User: A tryptophan stands out in a largely helical site on this STAS/SEC14 domain-containing protein from Deferribacter. What makes a nanobody suit it?

Target sequence: MDRLQVISHKGKTIIYLDFSKATPMEFYQLIEEGKKVISSLQKGSVYTLVNVTDLMGGKEQQLALKDFAEHNKPFVKVGAVVGVTGWRKAVYSLILRLTGRKNLKLCNTLEEAKDWLATQ

Starting nanobody: QVQLQESGGGLVQAGGSLRLSCAASGYISRSNIMGWYRQAPGKEREFVAAIVSVGLAVYADSVKGRFTISRDNAKNTVYLQMNSLKPEDTAVYYCAAALGLFTSTDYWGQGTQVTVSS

In silico complex, binder last:
Amino acid sequence: MDRLQVISHKGKTIIYLDFSKATPMEFYQLIEEGKKVISSLQKGSVYTLVNVTDLMGGKEQQLALKDFAEHNKPFVKVGAVVGVTGWRKAVYSLILRLTGRKNLKLCNTLEEAKDWLATQ
Amino acid sequence: QVQLQESGGGLVQAGGSLRLSCAASGYISRSNIMGWYRQAPGKEREFVAAIVSVGLAVYADSVKGRFTISRDNAKNTVYLQMNSLKPEDTAVYYCAAALGLFTSTDYWGQGTQVTVSS
């Protein structure tokens, strides 16, 4: 499944998760594969890059993303998210601050996200 | 296409209260993100409050403790209860919506004026 990739960028190994425009089947499949790959790695070591561009979904998919984030939390050292645009950028940033997820950053592009992750 | 209609604005004395409503037409599910932004004359539009998925609400620091956002999914309506209003709250208040946190399409209402006199 090309939606999950292990990429190397400037000496960092990054787990790339591409939820962009995912159908429900693709979405849940990526959730399952992502859980397996991330939980196979050392706790506190994982660099993630998550692309949510145009991800459609109702309450069920939002709850699944929340569960996915909770599952991954012990493994993730730092993560970047791309695909939140417009007025929702401020909302998402506030959600991250209020939930204590200081190890996640919202980036504007995949290249910005990869570069930022490489500095961490 | 979602249409958003704000109501409830007006003139109120400092310390007073107003309740804004934003009714959505078309389909809106509980998974939609809805919120309020405001724009004072000569200033940029700024975030006020949003409700994302069931139960999670976020607020700008300037309104925490004074404003409460809520949503009635059966009526497809979001509310902003504004208490302890200050002259600095004077602005056009805009309802905003999206199908989800990550969709690229934004919907905006036309705005409702709130004026807080000293």
């Amino acid at each position: 499944m090309d939606r999950l990739q292990v990429i190397s960028h400037k000496g960092k190994t990054i787990i790339y998760l591409d939820f962009s425009k995912a159908t429900p089947m693709e979405f849940y499949q990526l959730i399952e594969e992502g859980k397996k790959v991330i939980s196979s790695l050392q706790k506190g070591s994982v660099y993630t890059l998550v692309n949510v561009t145009d991800l459609m979904g109702g309450k069920e998919q939002q709850l699944a993303l929340k569960d996915f984030a909770e599952h991954n939390k012990p493994f993730v050292k730092v993560g970047a998210v791309v695909g939140v645009t417009g007025w929702r950028k401020a909302v998402y940033s506030l959600i991250l601050r209020l939930t204590g997820r200081k190890n996640l950053k919202l980036c504007n592009t995949l290249e910005e996200a990869k570069d930022w992750l490489a500095t961490q | 296409q979602v249409q958003l209609q704000e109501s409830g604005g007006g003139l109120v004395q400092a310390g007073g209260s107003l309740r804004l409503s934003c009714a959505a037409s078309g389909y809106i599910s509980r998974s939609n993100i809805m919120g309020w932004y405001r724009q004072a004359p000569g200033k940029e539009r700024e975030f006020v409050a949003a409700i994302v998925s069931v139960g999670l609400a976020v607020y700008a620091d300037s309104v925490k403790g004074r404003f409460t956002i809520s949503r009635d999914n059966a009526k497809n309506t979001v509310y902003l209860q504004m208490n302890s209003l200050k002259p600095e709250d004077t602005a056009v208040y805009y309802c905003a919506a999206a199908l989800g946190l990550f969709t690229s399409t934004d919907y905006w209402g036309q705005g409702t004026q709130v004026t807080v006199s000293s």

Model: That tryptophan is the target's W87, and the starting nanobody has no reliable pose against the protein. All structures and outcomes here are computational predictions of the interface, not measurements. Numbering runs sequentially along each chain, not by an antibody scheme.

User: What does I to L at position 33, in the binder's CDR1, do?

Model: It is strongly favored by the calculation and becomes the running best. A pose emerges, with binder L33 against target W87, R88 and V91. Leucine branches farther from the backbone than isoleucine, which may fit this surface better.

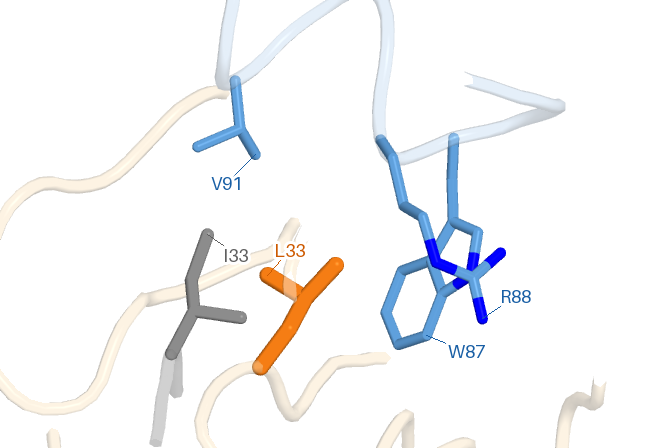
I to L at position 33 beside target W87, R88 and V91, with the old side chain gray, the new one orange and target residues blue. Each close-up shows one of several predicted models, with close polar atoms joined by dashes; a bond that most other predictions lack is treated as absent in the text.

User: And S to A at position 31 in CDR1, with V to I at position 52 in CDR2?

Model: This mutant is a better predicted binder and is carried forward. Position 31 has no consistent contact either way. Binder V52 grazes target V91, and the longer isoleucine also reaches I95. That extra hydrophobic touch may help, though neither substitution is isolated.

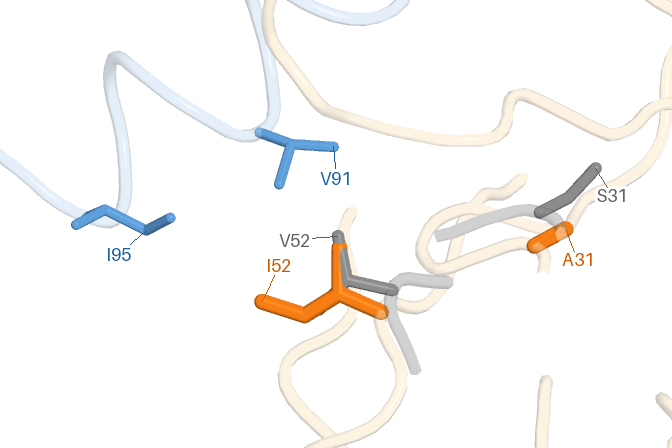
V to I at position 52 and S to A at position 31, with target V91 and I95.

User: Take L to F at position 33 with three CDR3 substitutions: A to N at position 98, L to F at position 99 and S to N at position 104.

Model: They are predicted to destabilize the complex greatly, leaving no dependable pose. In the running best, binder L33 and A98 lie by target W87 and R88, L99 brushes target M56, and S104 hydrogen-bonds to target D54. Every replacement is larger, so crowding is plausible.

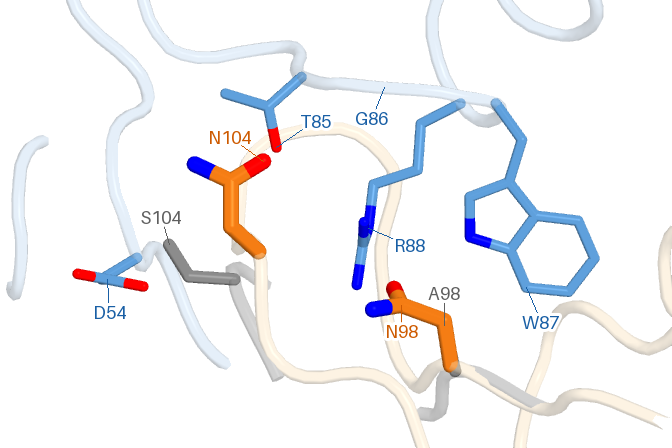
S to N at position 104 and A to N at position 98, laid onto the earlier pose near target D54, W87 and R88.

User: What about N to D at position 32, L to F at position 33, F to H at position 102 and D to Y at position 106?

Model: The calculation heavily disfavors them, and the pose becomes uncertain. In the running best, binder N32 skims target Q62, F102 nestles among target V52, L55, L65, V84 and Y92, and D106 hydrogen-bonds to target W87 and pairs with R88. Histidine is more polar and tyrosine cannot form that salt bridge, but blame cannot be apportioned.

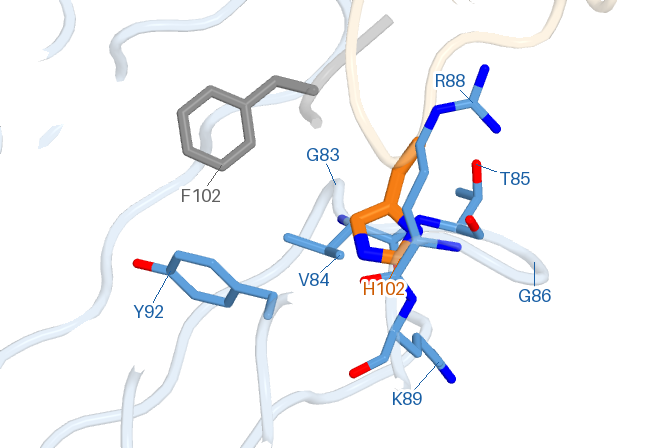
F to H at position 102 near target V84, R88 and Y92.

User: How about F to W at position 102 and T to V at position 103?

Model: The pair is predicted to diminish binding sharply. Binder W102 keeps only target L65 and Y92, suggesting that it is too bulky. V103 trades target M56 for L55, G57 and Q62, and lacks the hydroxyl that bonds threonine to R88. Binder S104 also loses its bonds to target D54.

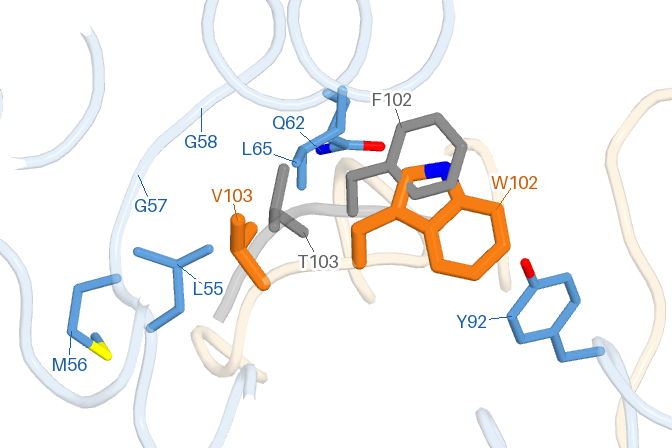
F to W at position 102 and T to V at position 103 near target L55, L65 and Y92, with the old binder laid onto the new pose.

User: And T to D at position 103 alone?

Model: It gives a poorer predicted binder. Aspartate turns the side-chain hydrogen bond with target R88 into a salt bridge but loses the packing on M56. The charge apparently does not repay that loss.

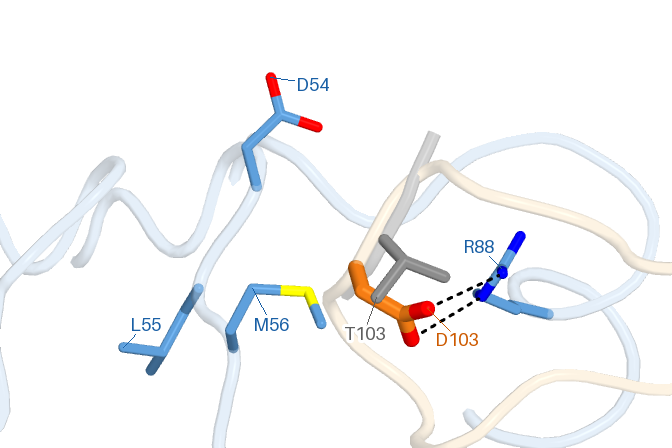
T to D at position 103 near target M56 and R88.

User: Consider L to M at position 33 and G to W at position 35, both in CDR1.

Model: These are strongly disfavored by the calculation, which finds no trustworthy pose. Binder L33 rests on target W87 and R88, while G35 just reaches W87. A large ring in place of glycine may take space the target's tryptophan needs.

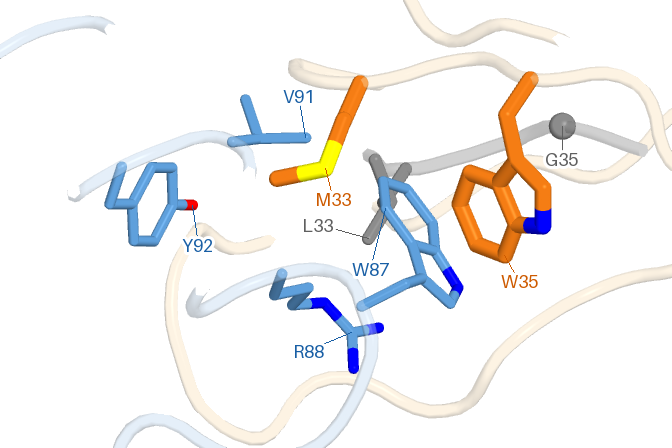
L to M at position 33 and G to W at position 35, near target W87, R88 and V91.

User: What of V to S at position 54 and V to A at position 58 in CDR2, plus G to L at position 100 and T to R at position 105 in CDR3?

Model: Together they are predicted to boost binding, making a new running best. Binder L100 adds packing on target G58 and K59 while keeping its backbone bond to R88. Binder A58 holds target A90 and V91 but releases L94, and S54, like the valine, makes no lasting contact. R105 gives up a backbone bond to target R88 and only grazes it and M56. Framework Y37 gains a bond to target W87's backbone, and framework F47 meets A90. Closer seating may explain the gain, but no single substitution earns the credit.

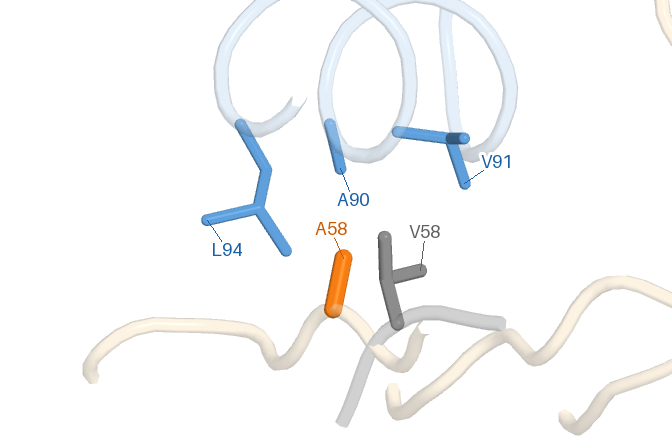
V to A at position 58 beside target A90, V91 and L94.

User: What happens with L to P at position 100?

Model: It is predicted to destabilize the complex severely, with no credible pose left. Leucine's packing on target G58 and K59 can hardly be the whole story, since glycine supports a pose without it. Proline probably restricts the backbone that bonds to target R88.

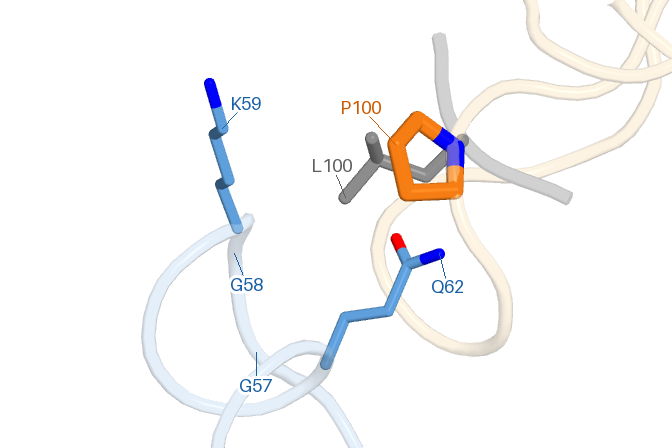
L to P at position 100 near target G58, K59 and Q62.

User: And A to S at position 98, L to A at position 100, F to L at position 102 and T to S at position 103?

Model: This mutant is a poorer predicted binder. Binder S98 adds a hydrogen bond to target R88, but A100 loses target G58 and K59. L102 leaves target V52, V84 and Y92, moving toward G57 and Q61, and S103 packs only on L55. The three smaller side chains seem to underfill the site.

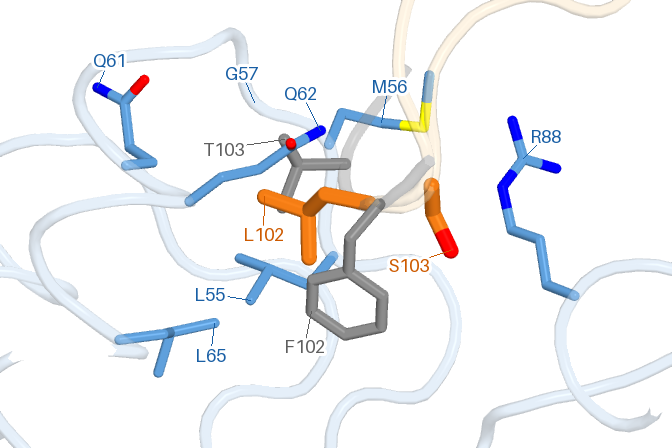
F to L at position 102 and T to S at position 103, near target L55, G57, Q62 and L65.

User: What about N to D at position 32 with T to D at position 103?

Model: Predicted binding is greatly diminished. The pose shifts, and binder D32, previously a noncontacting asparagine, brushes target Y92. In the running best, T103 packs on target L55, M56 and G57 and hydrogen-bonds to G57's backbone. Aspartate exchanges all that for a backbone bond to R88, so its charge probably suits this loop poorly.

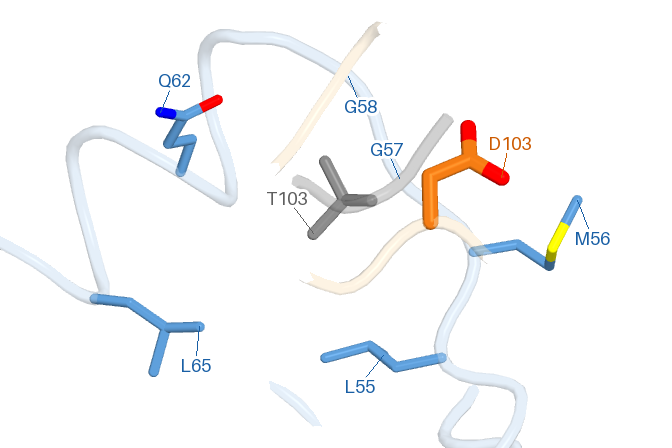
T to D at position 103 near target L55, M56 and G57.

User: And G to W at position 35 with T to S at position 103?

Model: The calculation strongly disfavors this mutant. Binder W35 packs on target W87 and V91, but the pose moves: binder L33 loses its packing on W87, Y37 loses its bond to that residue, and S103 slides from target G57 toward D54. The added ring may displace the fit it joins.

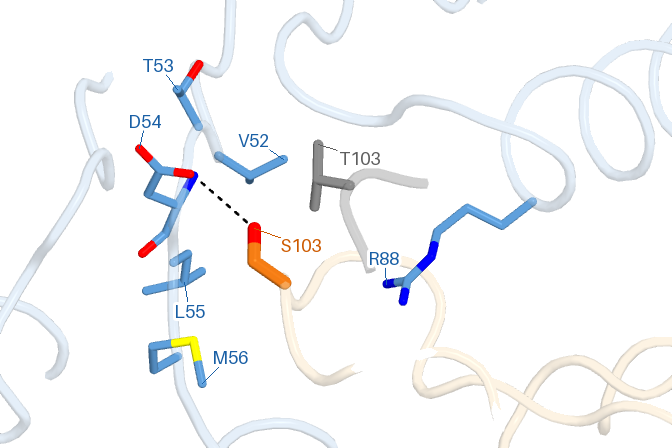
T to S at position 103 near target D54, L55 and M56, with the old binder laid onto the new pose.

User: How does A to G at position 98 fare with T to D at position 103?

Model: It is a much poorer predicted binder. Without alanine's methyl, binder G98 only skims target W87 and R88. D103 again abandons the target's L55 to G57 stretch, and binder S104 loses its bonds to R88. Both substitutions remove packing, so both may contribute.

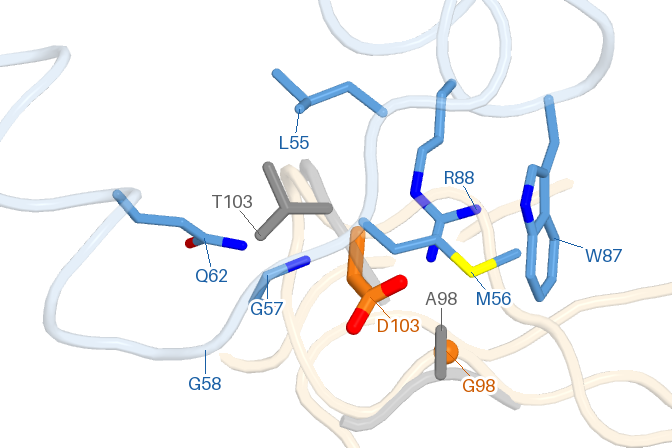
T to D at position 103 and A to G at position 98, with target L55, G57, W87 and R88.

User: And I to L at position 28 with N to D at position 32, in CDR1?

Model: Predicted binding is essentially unchanged, and the running best stays. Neither position holds a contact before or after. This suggests that the earlier double aspartate mutant suffers mainly from D103.

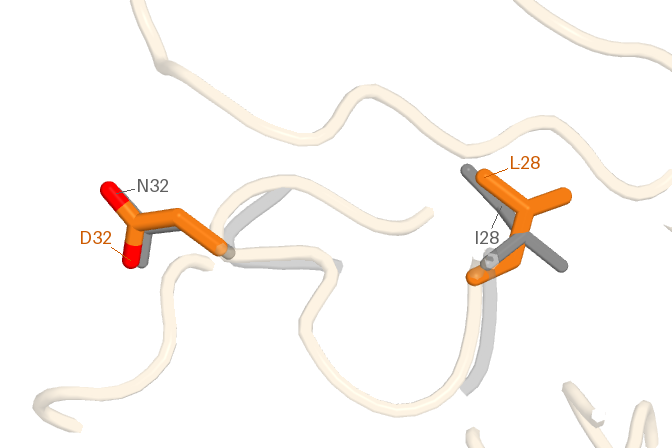
I to L at position 28 and N to D at position 32, with no target residue close enough to draw.

User: What does L to R at position 101 in CDR3 do?

Model: It is disfavored by the calculation. Binder L101 lies on target V91 and Y92, whereas arginine turns toward G58 and Q62. Binder L100 takes over V91 but leaves G58 and K59. The hydrophobic patch apparently prefers leucine to a charge.

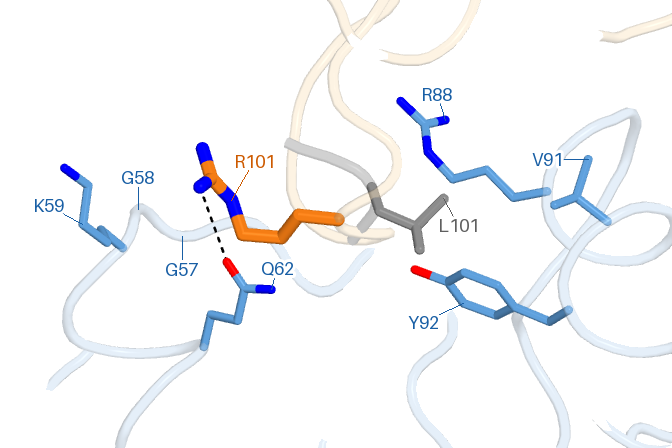
L to R at position 101 among target G58, Q62, V91 and Y92.

User: And L to V at position 101 with T to S at position 103?

Model: They are predicted to destabilize the complex substantially. Binder V101 makes only backbone bonds, to target Q62 and R88, perhaps being too short for V91 and Y92. S103 loses the target's L55 to G57 stretch, hinting that threonine's methyl matters alongside its hydroxyl.

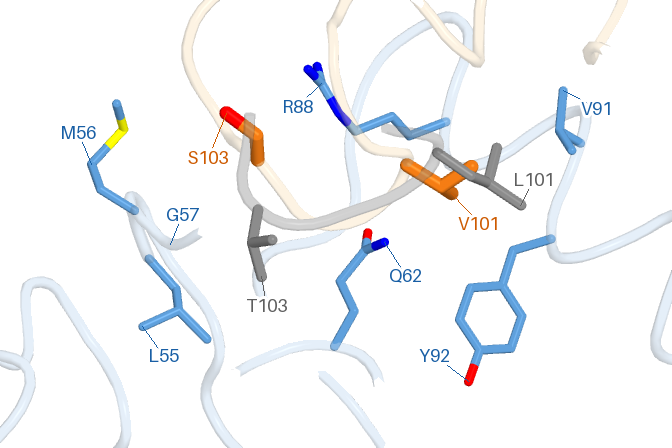
L to V at position 101 and T to S at position 103, near target M56, G57, V91 and Y92.

User: What about L to F at position 33 by itself?

Model: It is predicted to diminish binding drastically, and no firm pose remains. The rigid ring seems ill-suited to leucine's place against target W87 and R88. This substitution may also account for the earlier mutants containing it.

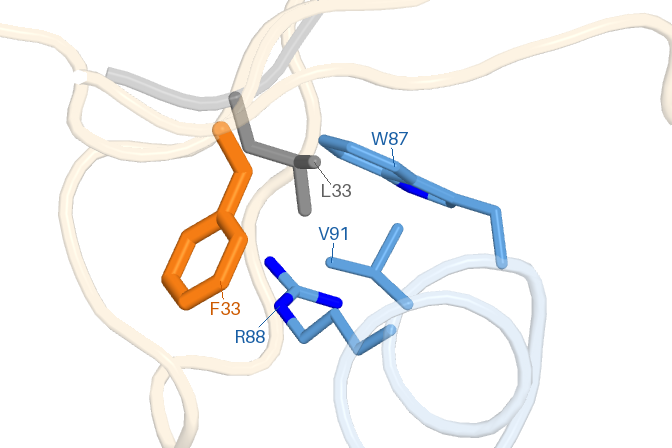
L to F at position 33 beside target W87, R88 and V91.

User: And L to F at position 56 in CDR2, with L to H at position 100?

Model: The result is a far poorer predicted binder. Binder L56 spans target L94, I95 and L98, while phenylalanine keeps only L98. H100 retains target G58 and K59 and adds Q62, but its hydrogen bond moves from R88 to K59's backbone. Either change could be costly.

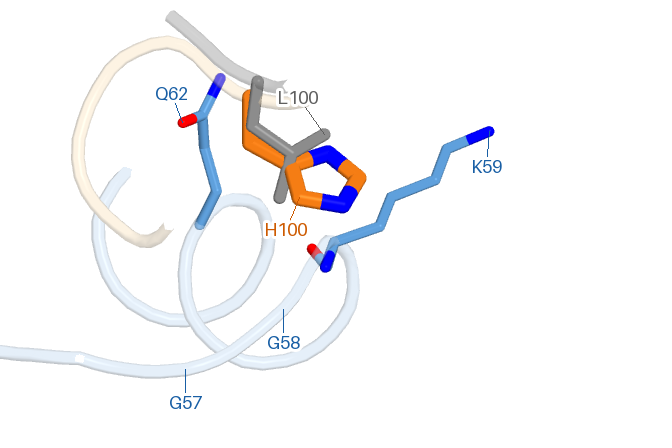
L to H at position 100 near target G58, K59 and Q62.

User: How about L to F at position 33 with L to M at position 100?

Model: This mutant is heavily disfavored by the calculation. A pose survives, with binder F33 on target W87, V91 and Y92 but off R88. M100 swaps target K59 for Q62, and binder L101 loses V91. The ring may be displacing its neighbors.

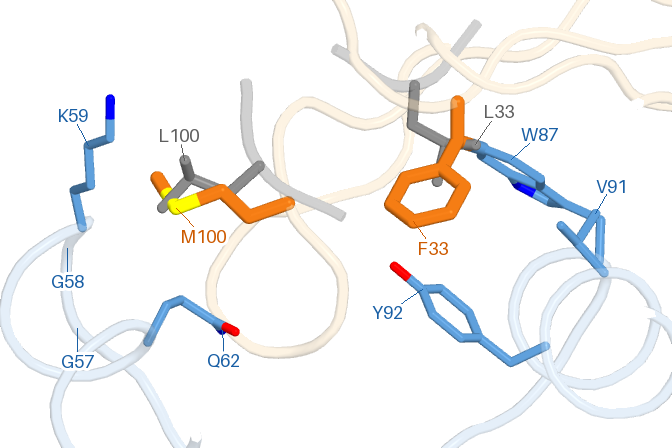
L to M at position 100 and L to F at position 33, with target K59, Q62, W87 and V91.

User: Which design comes out on top?

Model: The running best, with A31, L33, I52, S54, A58, L100 and R105, is a far better predicted binder than the start, although its modelled interface is only moderately confident.

Final nanobody: QVQLQESGGGLVQAGGSLRLSCAASGYISRANLMGWYRQAPGKEREFVAAIISSGLAAYADSVKGRFTISRDNAKNTVYLQMNSLKPEDTAVYYCAAALLLFTSRDYWGQGTQVTVSS

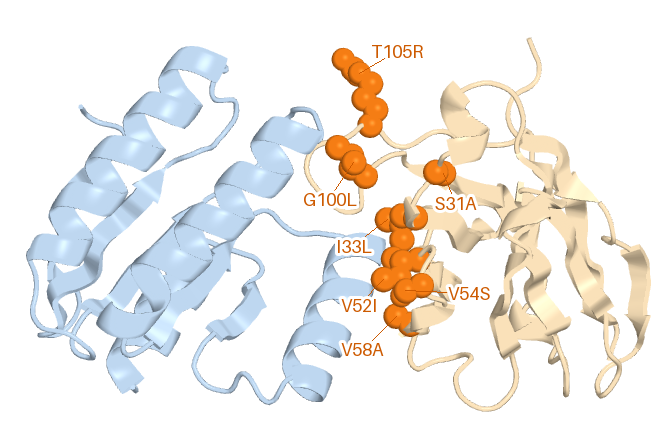
The whole final complex, with the target pale blue, the binder pale orange and side chains differing from the start as orange spheres.

User: So what does this target want from a binder?

Model: The predictions favor enclosing target W87 with binder L33, framework Y37 and F47, and small residues at 35, 50, 96 and 98. Target R88 forms hydrogen bonds with binder S104 and the CDR3 backbone, plus a salt bridge with D106. Binder L56 and A58 cover the target helix from A90 to L98.

In CDR3, the predictions favor leucines at 100 and 101, phenylalanine at 102 among target V52, L65, V84 and Y92, and threonine at 103 for both packing and hydrogen bonding on the target's loop. They argue against phenylalanine at binder position 33, proline at 100, arginine at 101 and aspartate at 103, and, from combined substitutions only, tryptophan at 35 or 102.